Designing a minibinder against the maturation factor HypA

An exposed beta strand poses a mixed chemical problem: its backbone offers hydrogen bonds, while the side chains around it can be greasy or charged. The site on hydrogenase maturation factor HypA from Actinomycetes was of this kind, with valines and leucines lying beside a helix and among arginines and acidic residues. All structures and outcomes described here were computed rather than measured, so the effects on binding may be mistaken.

Target sequence: MHELSIASSLVDTIRDRTGERTVASVHLRIGQLSGVLADALRFSFEIAAANTALEGAELILEQPAGRIRCRTYGLDSGLVDQFLLCACGSADVQVTAGRELDLVAVQLAAVEAAG

Starting minibinder, 94 residues: QKEIIFVFNFDEEGKSYDAWFLVEEDAENFELYEEGYKIFEEMVKALREGKASKKILKKPEKFLKELKKIAEKDEIFYEYYEILKELYERLKKQ

Here is the predicted structure of the unmutated complex.
């Protein structure tokens, strides 16, 4: 499952930097053209975070819309689905937004559990 | 008092930028990192779209001038400056 692989890698990456510090939230930017399903990612994150310092952390998902520019007519348009077609019917398009897969920020809890 | 880690991550064509800055939410530096992250986002977006313009470059240029002065006085900001500067130079080259 792509989402579980993404979630596991994310958790490992965060743990490498935060260690045993409790994580309160993780802010991700996942573009609508990324091929990543938000609900599946939330579920996968819950699984991957179990029994780690990320367990119970809030997953804040920002999901930018897709945009394309048609190379045939130079039109810039929004997309809300997976079809990469200009309104003119052309598939000769450049994707200008919506493929983001970014870790934005991690908020740590105020708990000093190690003490 | 809560702590936020701002993640400046960008990976394109085998070149990666990966920097994590821990900032206390109430610290005087929080606004510096918050503003810089927004500028980073705008630069990354512009790089991905292949559209650089003089308008897009003005805000990063101004921020980098101020950040350079800060980094010259306090070396803990040197890496922060270098990451944003490298991205700015790549955008300027487009």
């Amino acid at each position: 499952m792509h989402e579980l692989s993404i979630a596991s890698s994310l958790v490992d990456t965060i743990r490498d930097r935060t260690g045993e510090r409790t994580v309160a939230s993780v802010h991700l930017r996942i573009g609508q053209l990324s091929g990543v399903l938000a609900d599946a990612l939330r579920f996968s994150f819950e699984i991957a975070a179990a029994n780690t310092a990320l367990e119970g952390a809030e997953l804040i998902l920002e999901q930018p819309a897709g945009r394309i520019r048609c190379r045939t007519y130079g039109l810039d348009s929004g997309l809300v689905d997976q079809f990469l077609l200009c309104a003119c019917g052309s598939a000769d398009v450049q994707v200008t937004a919506g493929r983001e897969l970014d870790l934005v920020a991690v908020q740590l809890a105020a708990v000093e559990a190690a003490g | 008092q809560k702590e936020i880690i701002f993640v400046f991550n960008f990976d394109e064509e085998g070149k990666s930028y990966d920097a994590w800055f821990l900032v206390e939410e109430d610290a005087e530096n929080f606004e510096l990192y918050e503003e810089g992250y927004k500028i980073f986002e705008e630069m990354v977006k512009a790089l991905r779209e292949g559209k650089a313009s003089k308008k897009i470059l003005k805000k990063p240029e101004k921020f980098l001038k101020e950040l350079k002065k800060i980094a010259e006085k306090d070396e803990i900001f040197y890496e922060y400056y270098e990451i944003l500067k490298e991205l700015y130079e790549r955008l300027k080259k487009q």

Each design was made from the best one so far, called the baseline, and compared with it. Mutations always refer to the binder, and target residues are identified as such.

The first design was E3N/D18L/W20N/R48H. E3, on the binder's first strand, formed a salt bridge with target R21 and both packed against and paired backbones with target L108. On the second strand, D18 bridged to target R17 and W20 lay against target T13, I14, R17 and L103, while R48 on the first helix bridged to target D102. The design was predicted to bind far worse and could not be placed reliably. Losing three charge pairs and a large ring probably contributed, although their shares could not be separated.

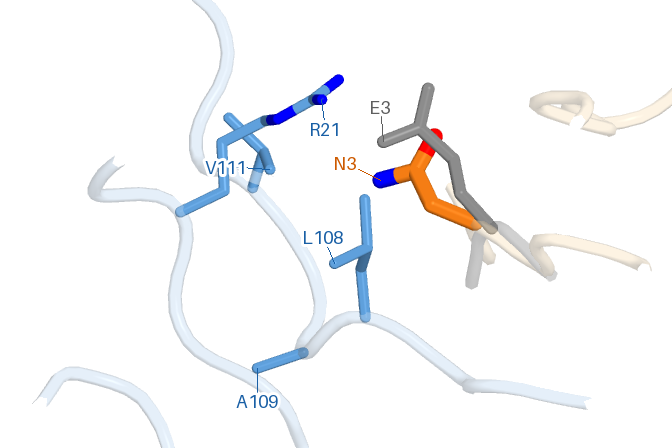
E3N is shown with the old side chain in gray, the new one in orange, and target R21, L108, A109 and V111 in blue. In every panel, a dashed line is a polar contact in that particular model; only those that persist from model to model count as bonds in the text.

K51E reversed the charge of a loop lysine that sat near the similarly positive target R69. The calculation disfavored it. E51 found no lasting partner on the target, and the contacts did not explain why removing an apparent repulsion was costly.

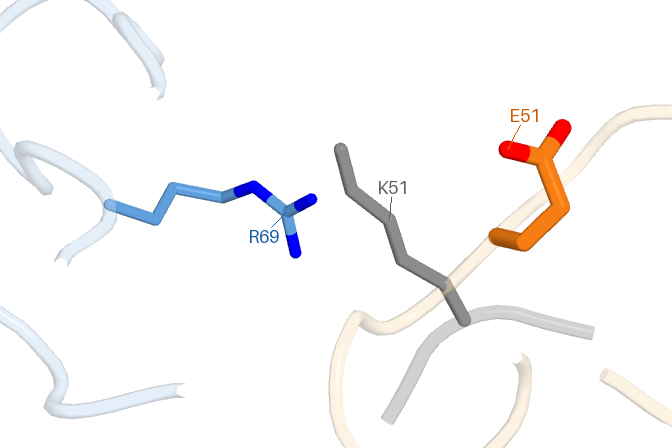
K51E is shown beside target R69.

W20Q/E41Q replaced the tryptophan spanning target T13, I14, R17 and L103, along with a first-helix glutamate that packed and formed a salt bridge with target R29. The predicted effect was negative, and no dependable binding arrangement emerged. Glutamine supplies neither a broad aromatic face nor a charge, so either loss could have mattered.

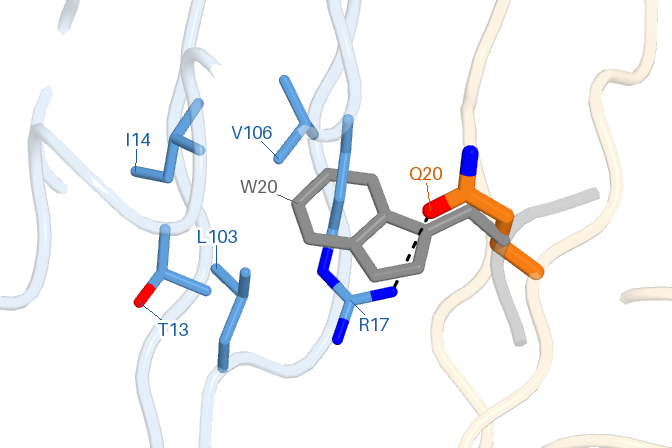
W20Q is shown among target T13, I14, R17, L103 and V106.

E3I/I5M/E41L/E49F altered the first strand and first helix. E3 and E41 had paired with target R21 and R29, and E49 had rested on target T96. I5 had hydrogen-bonded to the backbone of target V106 and packed against target V106 and L108. This design came out far behind in the prediction, with its position unresolved. Added hydrophobic surface was apparently no substitute for the charge pairs, though methionine may also have fitted poorly.

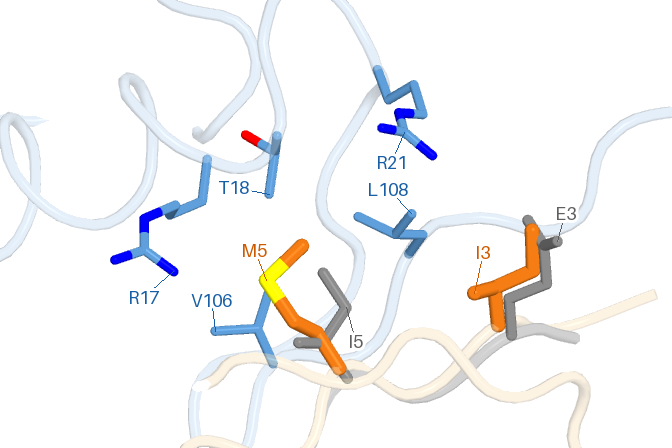
I5M and E3I appear with target R17, T18, R21, V106 and L108.

In Q1E/K2M/D18S/R48F, the first two residues had only grazed target A110 and Q107, whereas D18 and R48 had formed salt bridges with target R17 and D102. The combination was computed to be strongly unfavorable and gave no trustworthy complex. The lost bridges seemed a likelier cause than the altered chain end.

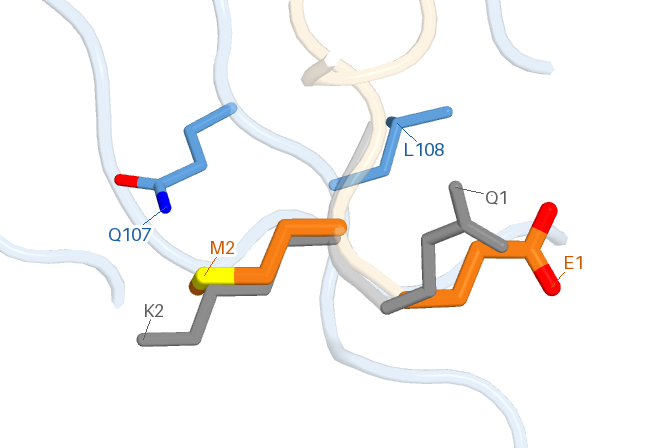
K2M and Q1E appear with target Q107 and L108.

E49Q/K73E neutralized the glutamate resting on target T96 and reversed a second-helix charge that had no regular target partner. It was predicted to bind better and became the baseline. Q49 still lay against target T96, and E73 stayed out of contact. Longer-range electrostatics or an effect on the binder's own fold was possible, but the contacts revealed no cause.

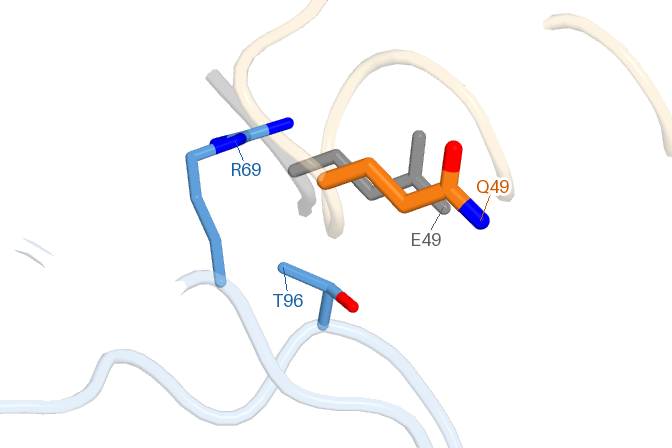
E49Q is shown near target R69 and T96.

Q1K/K2L/V7F/Y37R changed the lightly touching chain end and two residues that packed against target V104. Of these, Y37 lay on the first helix, while V7 on the first strand also touched target L103 and paired backbones with target V104. The prediction was essentially unchanged, and the baseline stayed. F7 reached further, to target R17, A105 and V106, and R37 kept its packing but approached the positive target R29. Meanwhile I5 lost its contact with target L108, and W20 those with target T13 and I14, suggesting that new packing came at the neighbors' expense.

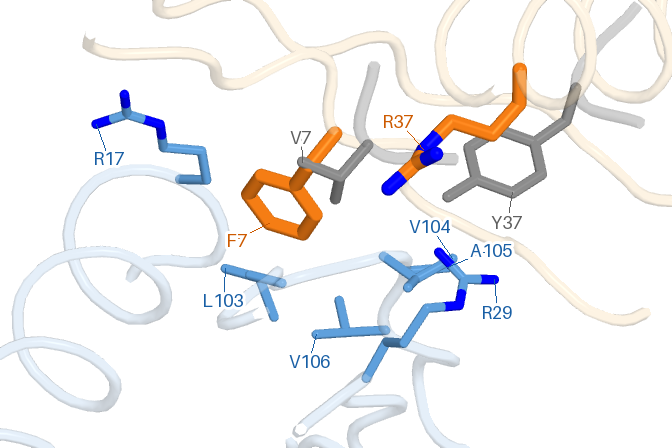
V7F and Y37R are shown with target R17, R29 and L103 through V106.

E3R/Y37F reversed the charge paired with target R21 and removed the hydroxyl from the ring lying on target V104. The calculation heavily disfavored it and yielded no reliable placement. Setting arginine against arginine was the more obvious liability, although the hydroxyl was not tested alone.

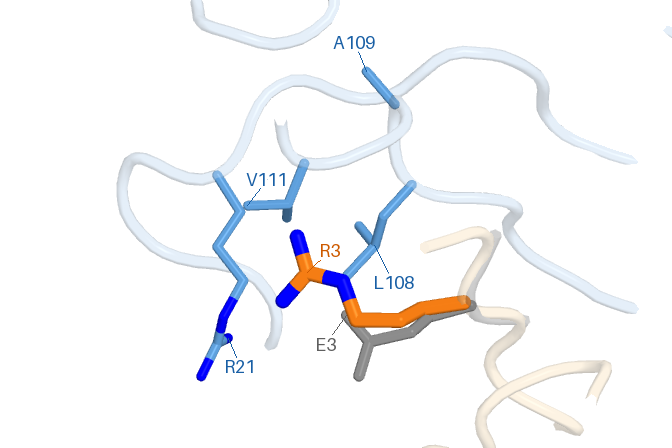
E3R is shown near target R21, L108, A109 and V111.

V7T/W20L/Y37K/E41K involved the two residues on target V104, the tryptophan against the target helix, and the glutamate bridging to target R29. The predicted effect was strongly negative, leaving the binding geometry uncertain. Plausibly, the nonpolar contact area shrank while two lysines brought positive charge toward target R29.

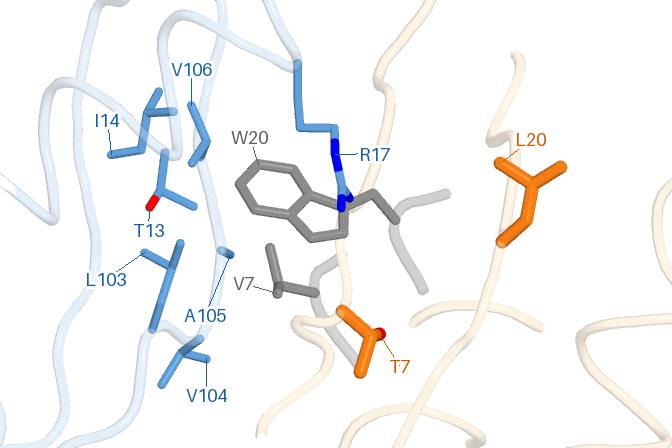
W20L and V7T, laid onto the baseline's pose, appear with target T13, I14, R17 and L103 through V106.

E41S alone exchanged the glutamate bridging to target R29 for a short, neutral side chain. It was predicted to bind far worse, and no well-defined complex resulted. In this baseline, the interface apparently depended on an acidic partner for that arginine.

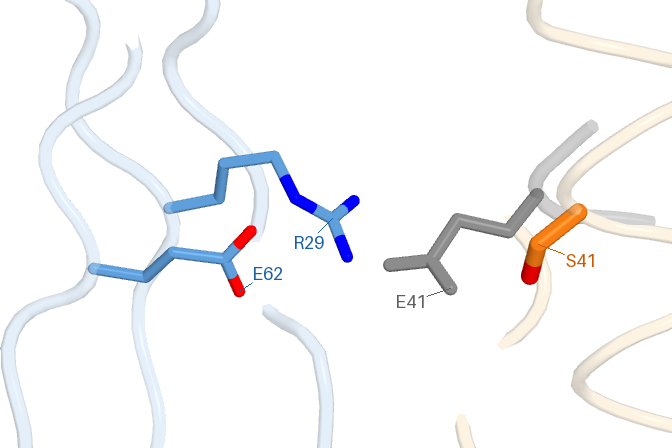
E41S is shown with target R29 and E62.

I4T/Y37R/K38E/K51R was spread over strand, helix and loop. I4 had packed against target A105 and Y37 against target V104, K38 had no persistent contact, and K51 lay near target R69. This design came out ahead in the prediction, and all four mutations were carried forward. T4 now touched target Q107, R37 kept target V104 while nearing target R29, and R51 remained by target R69. Elsewhere, E41 approached the acidic target E100 and D102, and E3 and I5 lost packing on target L108 and V106, respectively. These contacts did not account for the gain, though E38 may have improved the charge balance around target R29.

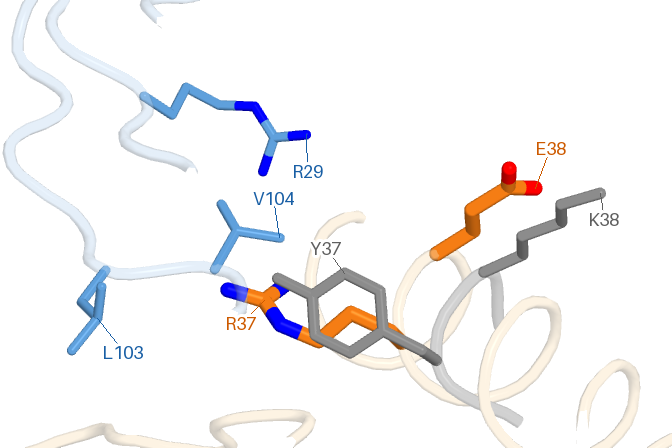
Y37R and K38E appear with target R29, L103 and V104.

V7L/R51Y lengthened the valine on target L103 and V104 and replaced the positive charge near target R69. It was computed to be highly unfavorable. L7 added target A105 to its contacts and Y51 lay against target R69, but W20 lost target I14 and E41 no longer packed against target R29. The new side chains may have shifted the binder, so that local gains cost contacts elsewhere.

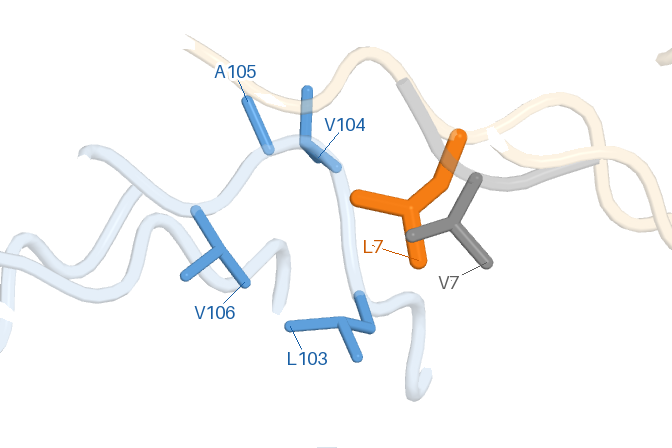
V7L is shown against target L103, V104, A105 and V106.

T4E/I5E/R37E/E41A put glutamates at positions that had packed against target Q107, L108 and V104, and removed the one bridging to target R29. The design fell far behind in the prediction and had no settled position. Charges are costly to strip of water, which probably made them poor partners for the target's leucine and valine.

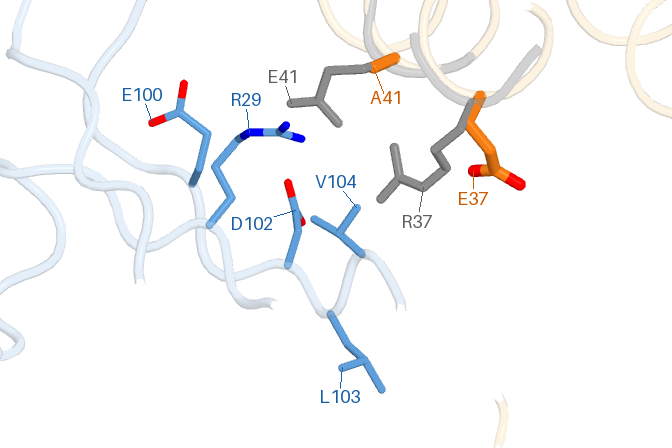
R37E and E41A, laid onto the baseline's pose, appear with target R29, E100, D102, L103 and V104.

E41S was then made in the current baseline, where E41 packed and paired with target R29 but also lay near target E100 and D102. The calculation favored it, and it became the baseline. S41 hydrogen-bonded to target R29 and D102, and R37 gained a salt bridge with target D102. Serine probably relieved crowding among negative charges, while E38 could now serve as the partner of target R29. The earlier baseline had lacked both R37 and E38, which may explain why the same mutation had opposite effects.

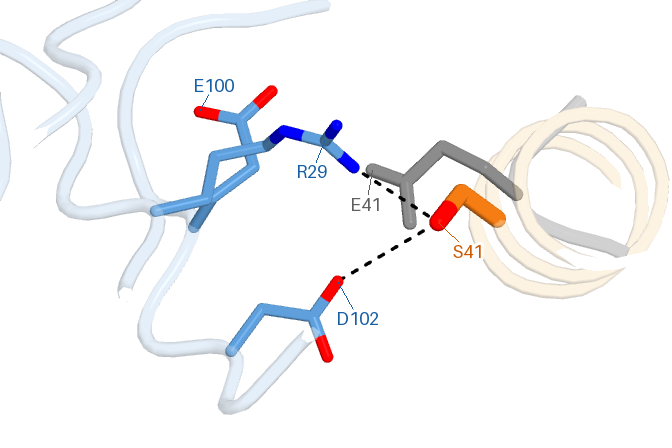
E41S is shown with target R29, E100 and D102.

I56V trimmed a second-helix residue that made no consistent contact with the target. The predicted effect was neutral, so it was not kept. V56 likewise stayed out of contact, and a backbone hydrogen bond between Q49 and target Q94 disappeared at no evident cost.

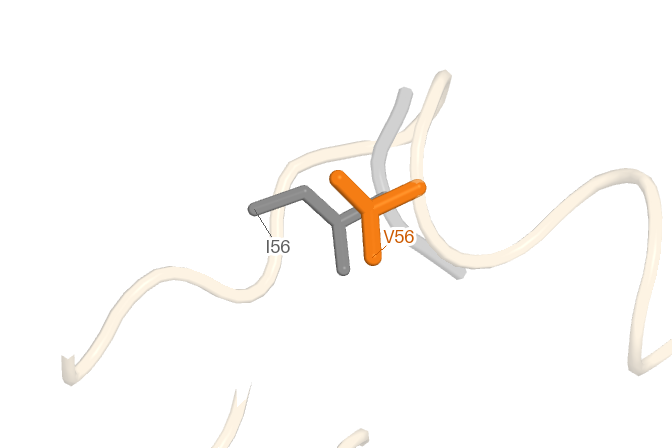
I56V is shown with no target residue close enough to draw.

Q1Y/E3H/T4F/D18M changed Q1, which brushed target A110 and V111, and T4, which skimmed target A105 through Q107, together with the acidic partners of target R21 and R17. It was predicted to bind much worse, with no credible placement. As in earlier designs lacking E3 or D18, lost salt bridges were a likely cause.

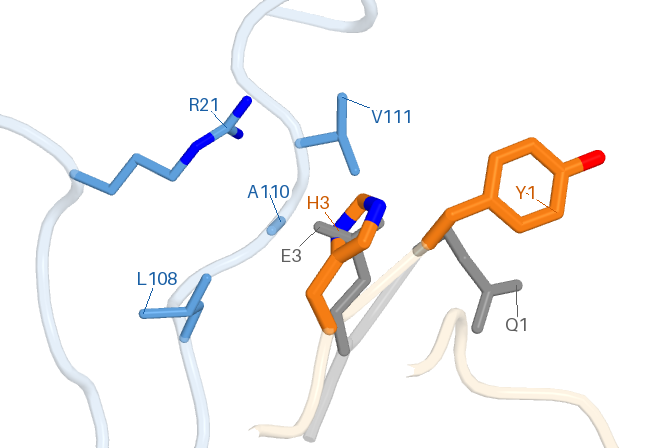
E3H and Q1Y appear with target R21, L108, A110 and V111.

F10L/E34K altered a first-strand and a first-helix residue, neither in sustained contact with the target. The design came out level in the prediction and was not adopted. The replacements also found no target partner, which probably explained the tolerance.

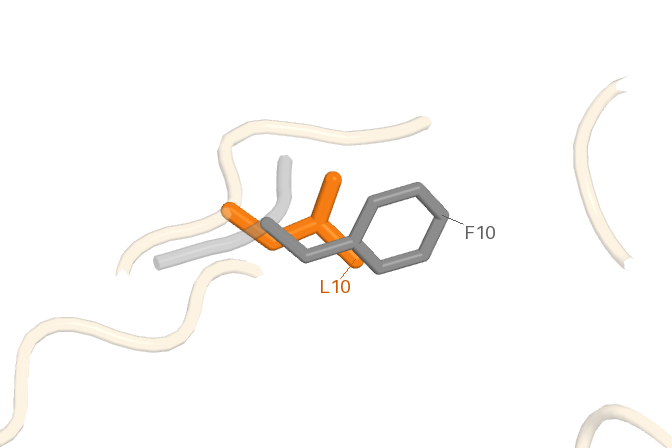
F10L is shown with no target residue within drawing range.

Q1Y alone placed a ring at the chain end that brushed target A110 and V111. Predicted binding stayed about the same, and the baseline was retained. Y1 packed against target V111 and paired backbones with it, but ordering a flexible end may have cost as much as these contacts returned.

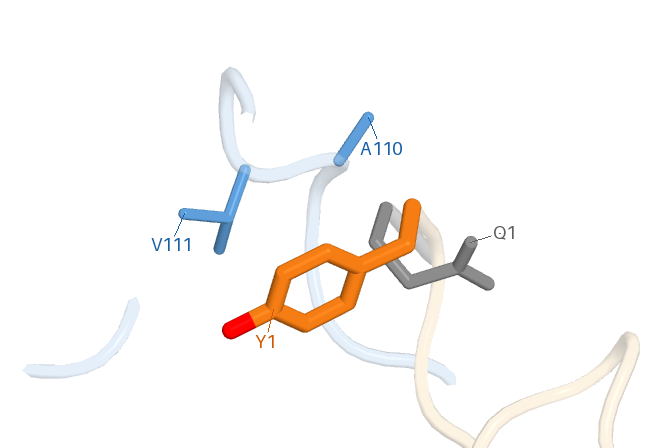
Q1Y is shown beside target A110 and V111.

The best design overall carried I4T/Y37R/K38E/E41S/E49Q/K51R/K73E. It was predicted to bind far better than the starting minibinder, and its interface was modelled with confidence.

Final sequence: QKETIFVFNFDEEGKSYDAWFLVEEDAENFELYEEGREIFSEMVKALRQGRASKKILKKPEKFLKELKKIAEEDEIFYEYYEILKELYERLKKQ

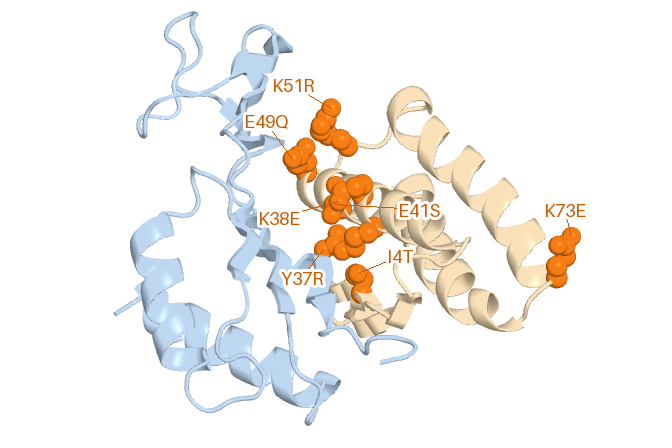
The whole final complex is shown with the target in pale blue, the binder in pale orange, and side chains that differ from the start as orange spheres.

The predictions favored a binder whose E3, I5 and V7 paired backbones with target L108, V106 and V104. Nonpolar side chains suited positions 5 and 7, with no gain from designs that enlarged the latter, and the broad ring of W20 covered target T13, I14, R17 and L103. Around this center, acidic E3, D18 and E38 met target R21, R17 and R29. On the first helix, R37 packed against target V104 and bridged to target D102, a small polar S41 bonded to target R29 and D102, K45 paired with target E100, and Q49 held target Q94 and T96.

The calculations disfavored every design that replaced E3, I5, D18, W20 or R48, although none of these was changed alone. They also argued against glutamate at position 51, against trading charge pairs for hydrophobic bulk, and against shortening E41 before target R29 had another acidic partner within reach.